CcdB is a toxin from Enterobacteriaceae that poisons DNA gyrase. The site considered here combines a largely hydrophobic helix near its C-terminus with neighbouring strands and loops, and the binder is a 122-residue nanobody.

Target sequence: MQFHIYRNGSKNKNYPYLVDVQSNLVDLLTTRVVIPLVHASYVQAKLAERICPIIEIEGESFILMTHEMASVDAAILREEVGSALPWRAEIKGAIDFLFDGF

Starting nanobody: EVQLVESGGGLVQPGRSLTLSCAASGFPPGLQVMGWYRQAPGKQRELVAAIVIGFVRYADSVKGRFTISRDNAKNSIYLQMNSLRPEDTALYYCALLVYRTEGGKGVSESYWGQGTQVTVSS

A model of the two together, with the target as the first chain:
């Protein structure tokens, strides 16, 4: 479900959560396009804020790693832990920056 | 080394079609955005169409007339340009934008072809 936050069912422990950014109207595939969340403590250098906005989950800050988006098997989207709808504009703006390049 | 080789430009009459091709090689690691940008005389370079994973973006002025596609086996992208208009006259650039994280830092790199001229005139 677009803008839902899921626990990551893959073996990559560095990305505990995934945000589904694929349109709910496009459901002809066994995959979903997702953007990973990284706990803010893993970021040791400044990231481009327009590309990597911050999302709050249960009082903790996560960085949306927009430039690490991927197509993943829908089966790895485990339990929903929240919604990214409050950050919809920031997420869409970050995706748009990938196309501008400047 | 990244190489982007464009082809398919030319002089065409209004209402006709062209297909641009871009062959790419030497991809660096990371998320790859590939697309077409154009620059008309006296104007800024603008996005025409681009593709990344499950997302395609078109400039409003070309929606419904242009189609971008990618052939991963040939490492190539194409721009099918239909119903061409004089205002589509420009130098068209193939571009590769690459994004990744290295050592906790965001890295972005851009690579540009030499451009292929499209002229739409009677």
């Amino acid at each position: 479900m677009q803008f839902h936050i899921y626990r990551n069912g893959s073996k990559n422990k560095n990305y505990p959560y995934l945000v589904d950014v694929q349109s709910n109207l496009v459901d002809l595939l066994t995959t979903r396009v997702v953007i990973p969340l990284v706990h803010a403590s893993y970021v040791q250098a400044k990231l481009a804020e327009r590309i990597c906005p911050i999302i709050e989950i249960e009082g903790e800050s996560f960085i949306l790693m927009t430039h690490e988006m991927a197509s993943v098997d829908a089966a790895i989207l485990r339990e929903e832990v929240g919604s990214a709808l409050p950050w919809r504009a920031e997420i869409k703006g970050a995706i748009d920056f990938l196309f501008d390049g400047f | 080394e990244v190489q982007l080789v464009e082809s398919g430009g030319g002089l065409v009459q209004p209402g006709r079609s062209l297909t641009l091709s871009c062959a790419a090689s030497g991809f660096p690691p990371g998320l790859q955005v590939m697309g077409w940008y154009r620059q008309a005389p006296g104007k800024q370079r603008e996005l025409v169409a681009a593709i990344v994973i499950g997302f395609v973006r078109y400039a409003d002025s070309v929606k419904g007339r242009f189609t971008i596609s990618r052939d991963n086996a040939k490492n190539s992208i194409y721009l099918q340009m239909n119903s061409l208009r004089p205002e589509d006259t420009a130098l068209y650039y193939c571009a590769l934008l690459v994004y990744r994280t290295e050592g906790g830092k965001g890295v972005s790199e851009s690579y540009w072809g030499q451009g292929t001229q499209v002229t739409v005139s009677s």

All structures here are computer models, and the binding outcomes are predicted from them rather than measured. Residues are numbered sequentially along each chain, not by an antibody scheme. Each round makes one or two swaps in the template, the best nanobody so far.

## Round 1: G106V

Gly106, in the binder's CDR3 loop, only grazes target Leu47. What does G106V do?

Prediction: Binding is stronger in the model, and this variant becomes the template. Val106 rests against target His67, so the added side chain probably buries surface that glycine leaves open.

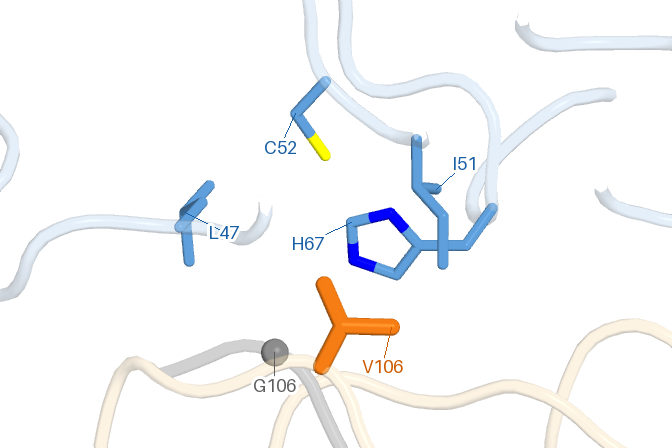
G106V, with the old residue in gray, the new one in orange, and target Leu47, Ile51, Cys52 and His67 in blue. Here and below, any dashes link polar atoms that lie close in one sampled model; the text follows the consensus of the predictions, so the two can differ.

## Round 2: I53L

Binder Ile53, in CDR2, lies against target Val33, Met69, Ala70 and Ser71. How does its isomer fare in I53L?

Prediction: The variant is predicted to bind far worse and cannot be placed reliably on CcdB. Both side chains have the same size, which suggests that this patch depends on where the chain branches.

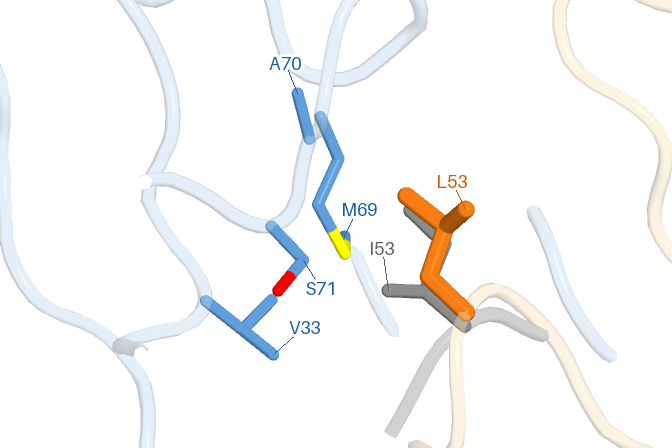
I53L beside target Val33, Met69, Ala70 and Ser71.

## Round 3: L31V

In CDR1, binder Leu31 contacts target His67, Met69 and Leu98. What follows from L31V?

Prediction: Predicted binding is much weaker, and the arrangement of the complex is uncertain. Valine is still hydrophobic but may be too short to reach both the target's loop and its helix.

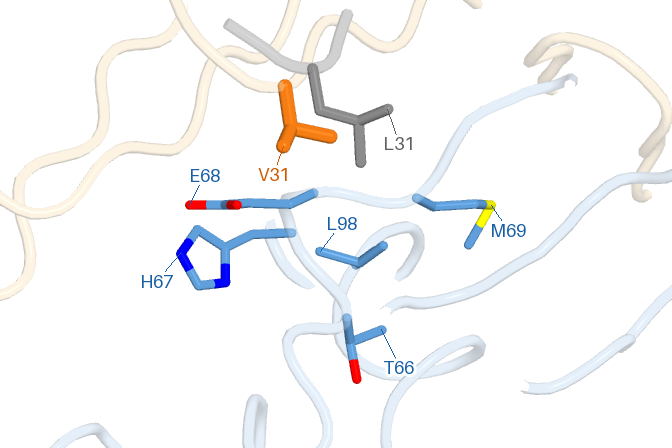
L31V with target His67, Met69 and Leu98.

## Round 4: F55N

The ring of binder Phe55, in CDR2, sits among target Val21, Met69, Ile95 and Phe99. What is the effect of F55N?

Prediction: This swap is predicted to weaken binding greatly, leaving no dependable model of the complex. A small polar amide is probably a poor substitute for a ring in such nonpolar surroundings.

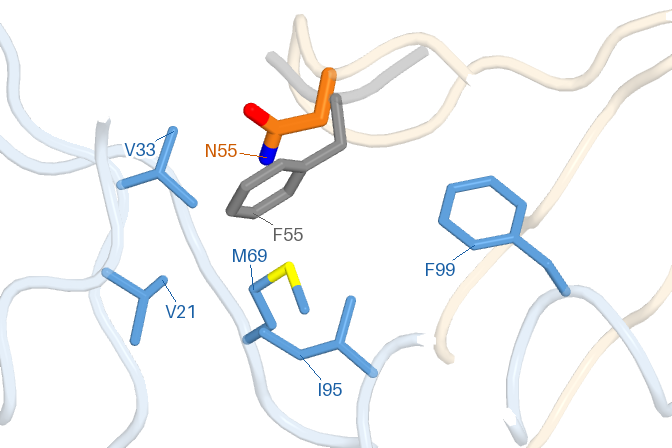
F55N among target Val21, Met69, Ile95 and Phe99.

## Round 5: A50L

Binder Ala50, in CDR2, touches target Phe99. What happens when A50L enlarges it?

Prediction: The nanobody is predicted to bind much worse, with no clear orientation on the target. Leucine's forked side chain may fit badly where a methyl group meets the ring.

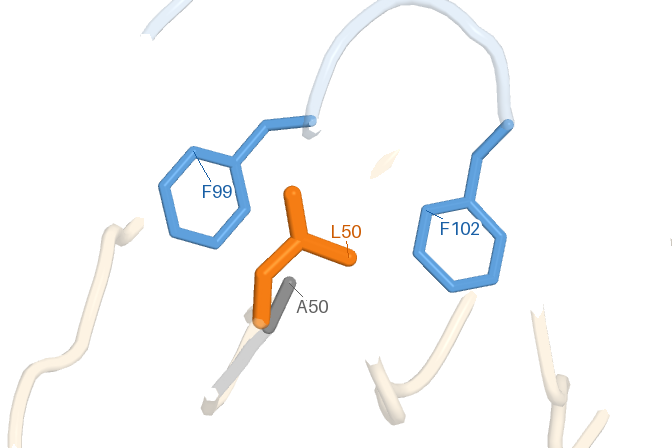
A50L next to target Phe99 and Phe102.

## Round 6: K105E

Binder Lys105, in CDR3, makes only glancing contact with target Leu47. How does the charge reversal K105E play out?

Prediction: Predicted binding is stronger, and the swap joins the template. Glu105 just brushes target Lys46 and Leu47. With so little packing, a more favorable charge near that lysine is a plausible cause, although no salt bridge appears.

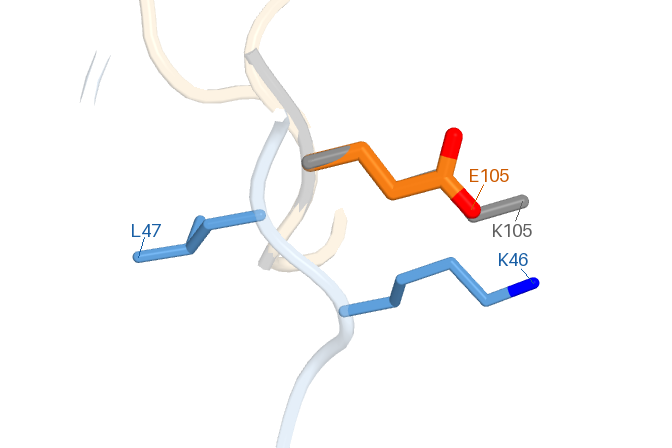
K105E near target Lys46 and Leu47.

## Round 7: L31R

Binder Leu31 still lies against target His67, Met69 and Leu98. What does the longer, charged side chain of L31R do?

Prediction: A large loss of binding is predicted, and no trustworthy complex emerges. Arginine probably brings charge into a mostly nonpolar contact. Together with the valine result, this suggests a need for both leucine's reach and its hydrophobicity.

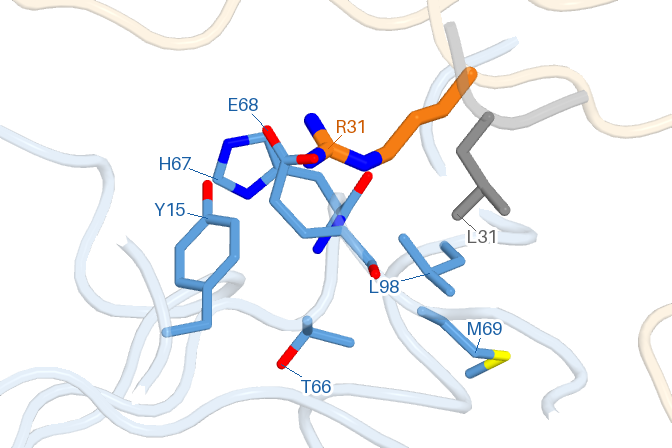
L31R with target Tyr15, His67, Met69 and Leu98.

## Round 8: E105Y

Binder Glu105 lightly touches target Lys46 and Leu47. How does E105Y compare?

Prediction: It is predicted to bind far worse, with its placement unresolved. Losing the negative charge may contribute, as may the bulky ring, but such faint contacts do not explain so large a drop.

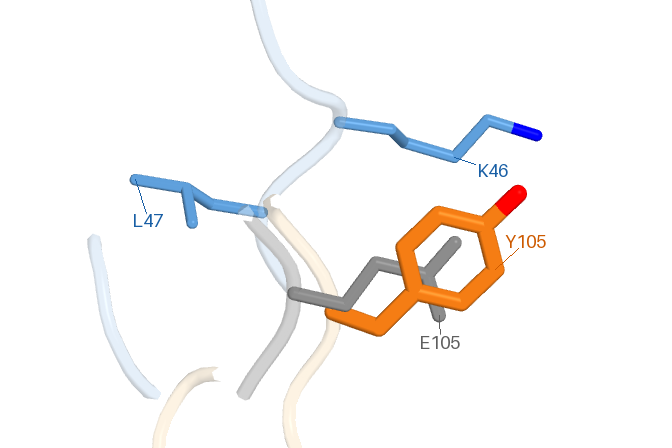
E105Y near target Lys46 and Leu47.

## Round 9: F55V and S110W

Binder Phe55 contacts target Val21, Met69 and Ile95, while Ser110 in CDR3 hardly reaches target Phe102. What comes of pairing F55V with S110W?

Prediction: Predicted binding is far weaker, and the new contacts cannot be read with confidence. Removing the Phe55 ring is a reasonable suspect given round 4, but neither swap is tested alone.

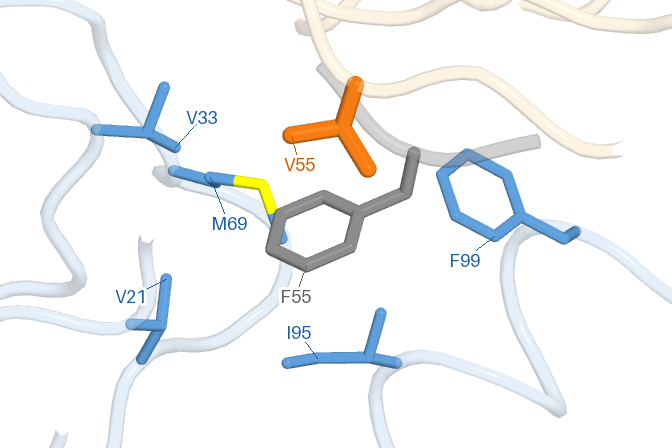
F55V among target Val21, Met69, Ile95 and Phe99.

## Round 10: G54I and R57K

In CDR2, binder Gly54 has no consistent partner. Binder Arg57 lies on target Phe99, hydrogen-bonds to the backbone of target Asp96 and forms a salt bridge with target Asp100. What do G54I and R57K do together?

Prediction: The pair is predicted to strengthen binding, and both enter the template. Ile54 meets target Gln22 and Val33, while Lys57 stays on Phe99 and forms salt bridges with both aspartates. The binder's own Val33 loses contact with target Leu98. The gain could come from added packing, better charge pairing or both.

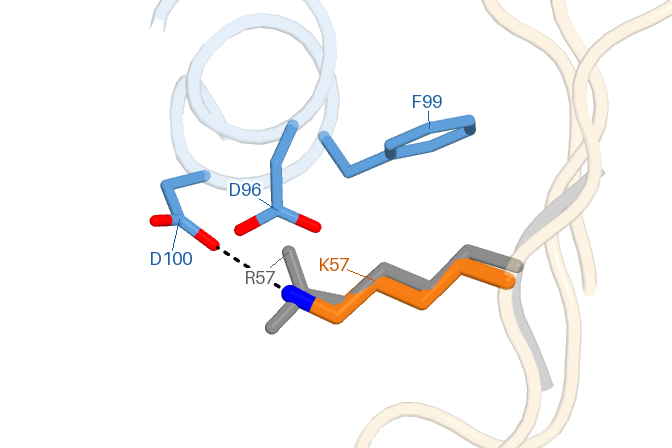
R57K with target Asp96, Phe99 and Asp100.

## Round 11: S108W

Binder Ser108, in CDR3, skims target Gly101. What changes with S108W?

Prediction: Predicted binding is about the same, so the template keeps serine. Trp108 lies against Gly101 and hydrogen-bonds to its backbone, yet these extra contacts bring no evident benefit.

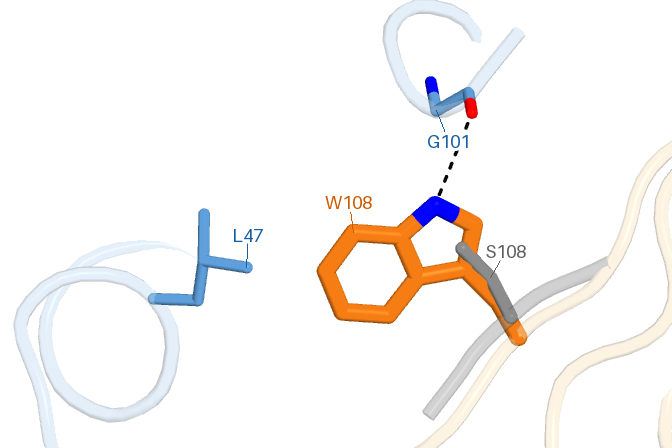
S108W beside target Leu47 and Gly101.

## Round 12: V33W and L97Y

Binder Val33, in CDR1, touches target Phe99 and Phe102, and binder Leu97, in CDR3, touches target Gly101 and Phe102. How does the combination of V33W and L97Y fare?

Prediction: This design is predicted to bind much worse and has no reliable docked position. The larger rings may crowd the target's C-terminus, though either swap could be responsible.

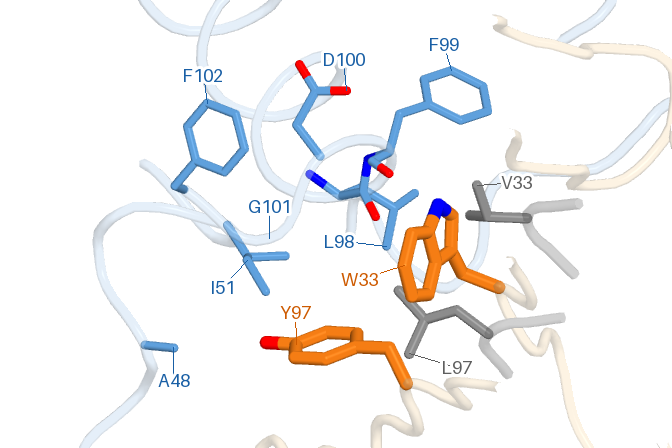
V33W and L97Y around target Phe99, Gly101 and Phe102.

## Round 13: Y99L

Binder Tyr99, in CDR3, contacts target Ile51, His67 and Leu98 and hydrogen-bonds to the Leu98 backbone. What is the result of Y99L?

Prediction: Modelled binding is essentially unchanged, and tyrosine stays. Leu99 gives up the hydrogen bond and the Ile51 contact but still meets His67 and Leu98, suggesting that this packing is enough.

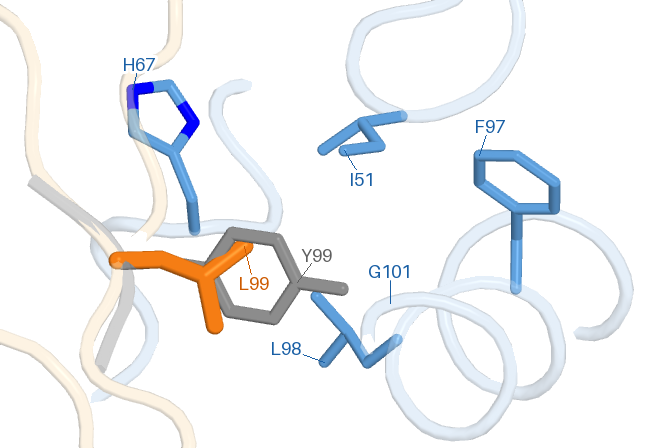
Y99L with target Ile51, His67 and Leu98.

## Round 14: A50Y

Binder Ala50 presents its methyl group to target Phe99. What if A50Y puts a ring there?

Prediction: The swap is predicted to weaken binding and is not kept. Tyr50 contacts target Phe99 and Phe102 and hydrogen-bonds to the Phe99 backbone, and binder Glu105 now packs against target Lys46. However, binder Lys57 loses both salt bridges. Making room for the ring seems to cost more than its contacts repay.

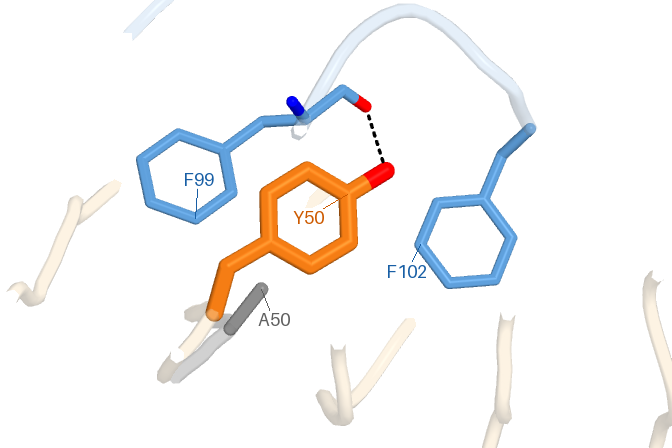
A50Y next to target Phe99 and Phe102.

## Round 15: V106I

Binder Val106 now rests on target Leu47 and His67. What does one more carbon do in V106I?

Prediction: The variant is predicted to bind about equally well, so valine remains. Ile106 keeps His67 and trades Leu47 for target Ile51, which binder Tyr99 no longer touches. The packing appears to be redistributed without a net gain.

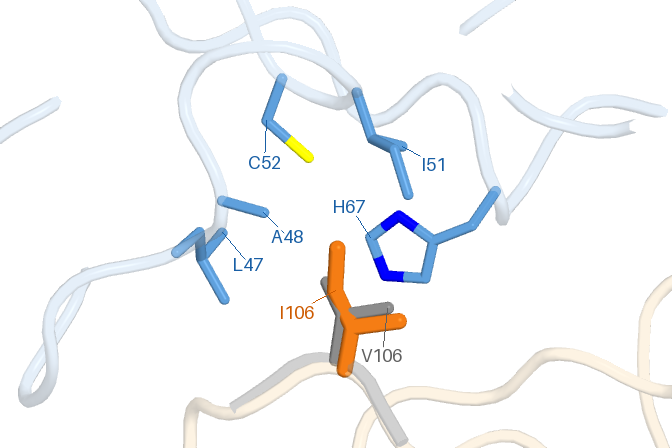
V106I with target Leu47, Ile51 and His67.

## Round 16: V52W

Binder Val52, in CDR2, also lies against target Phe99. How does V52W turn out?

Prediction: Predicted binding is much weaker, with no well-defined complex. The indole is probably too large for the space beside the target's helix.

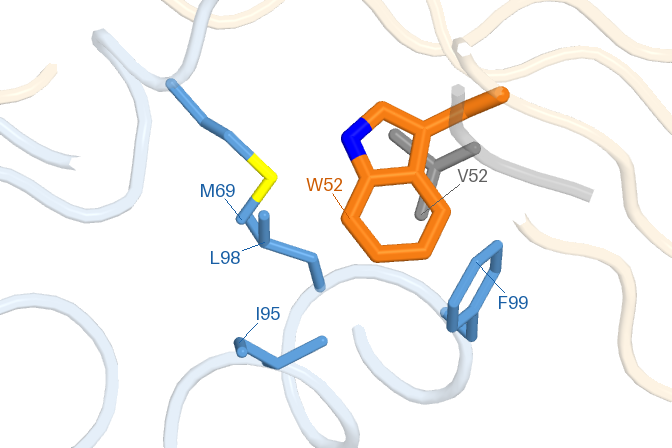
V52W beside target Met69, Ile95, Leu98 and Phe99.

## Round 17: V52P

Proline is close in size to binder Val52, which touches target Phe99. What does V52P do?

Prediction: It is predicted to weaken binding sharply, and the nanobody's position becomes uncertain. Proline restricts the backbone and lacks an amide hydrogen, so it may distort CDR2. Modest size alone appears insufficient here.

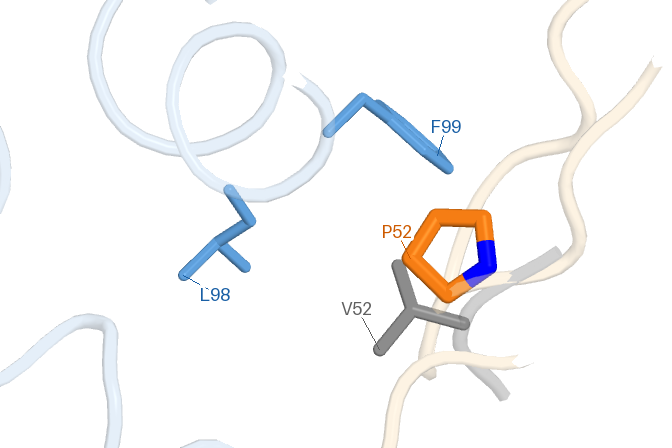
V52P beside target Leu98 and Phe99.

## Round 18: T101E

Binder Thr101, in CDR3, hydrogen-bonds to target His67 and Glu68. What follows from T101E?

Prediction: Predicted binding holds roughly level, and threonine is retained. Glu101 keeps the His67 bond but sits near the negative charge of Glu68, and binder Tyr99 loses its His67 contact. The contacts do not explain why this costs so little.

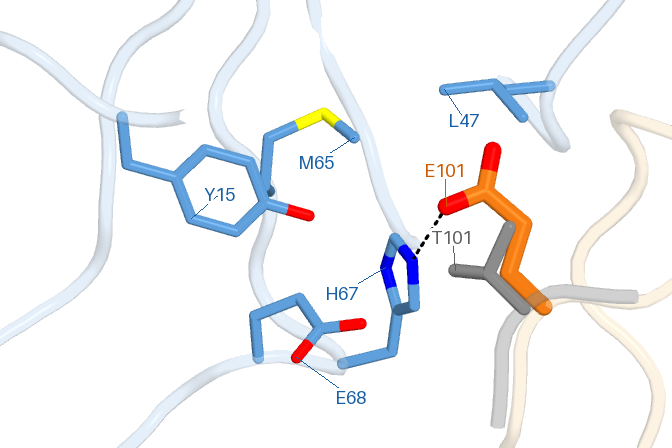
T101E with target His67 and Glu68.

## Round 19: A50Y and R100Y

Binder Ala50 touches target Phe99, and Arg100 in CDR3 grazes target His67. How do A50Y and R100Y fare together?

Prediction: The pair is predicted to bind far worse. Tyr50 contacts target Phe99 and Phe102, Tyr100 still only grazes His67, and binder Lys57 loses its salt bridge to target Asp96. A50Y alone costs less on this template, so R100Y seems to add to the loss, for reasons the contacts do not show.

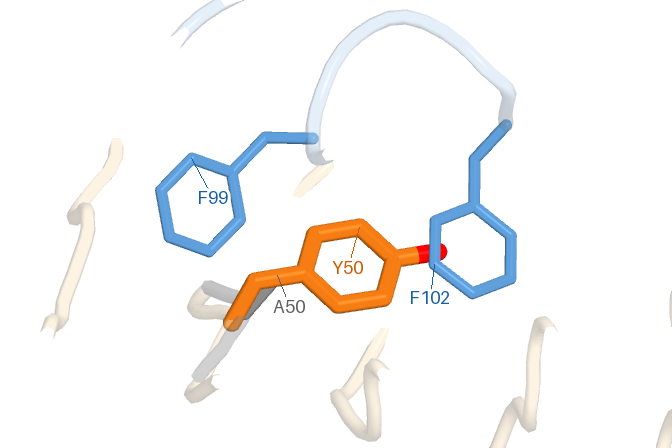
A50Y with target Phe99 and Phe102.

## What the predictions favor

The best design carries G54I, R57K, K105E and G106V. It is predicted to bind far better than the starting nanobody, and its interface is modelled with confidence.

Final nanobody: EVQLVESGGGLVQPGRSLTLSCAASGFPPGLQVMGWYRQAPGKQRELVAAIVIIFVKYADSVKGRFTISRDNAKNSIYLQMNSLRPEDTALYYCALLVYRTEGGEVVSESYWGQGTQVTVSS

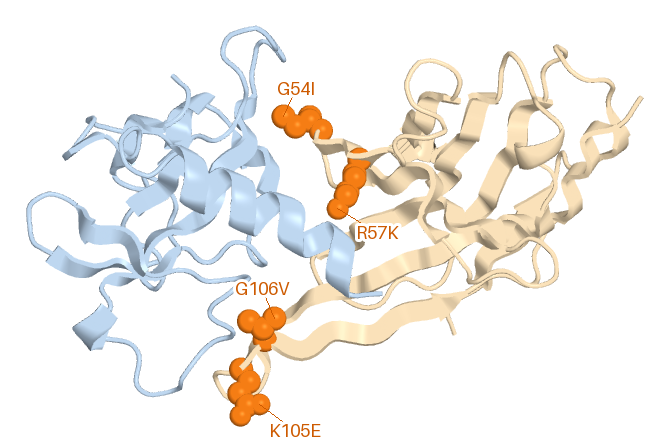
The final complex, with CcdB in pale blue, the nanobody in pale orange and the side chains that differ from the start as orange spheres.

The predictions favor a closely fitted hydrophobic core. On the binder, this means leucine at 31, isoleucine at 53 and phenylalanine at 55, all gathered around target Met69. Compact Ala50 and Val52 suit target Phe99, while binder Val33, Tyr37, Ala95, Leu97 and Trp112 surround target Phe102.

Around that core, the models prefer valine or isoleucine at binder position 106 against target His67, and glutamate at 105 near target Lys46. Binder Ile54 and Lys57 are favored as a pair, one adding packing and the other bridging target Asp96 and Asp100. Binder positions 99, 101 and 108 each tolerate the one alternative tried.

The swaps to avoid, on these predictions, are those that shorten, reshape or add polarity to the binder's core side chains, along with bulk at 50 or 52, proline at 52 and tyrosine at 105. Enlarging binder positions 33 and 97 together is also disfavored.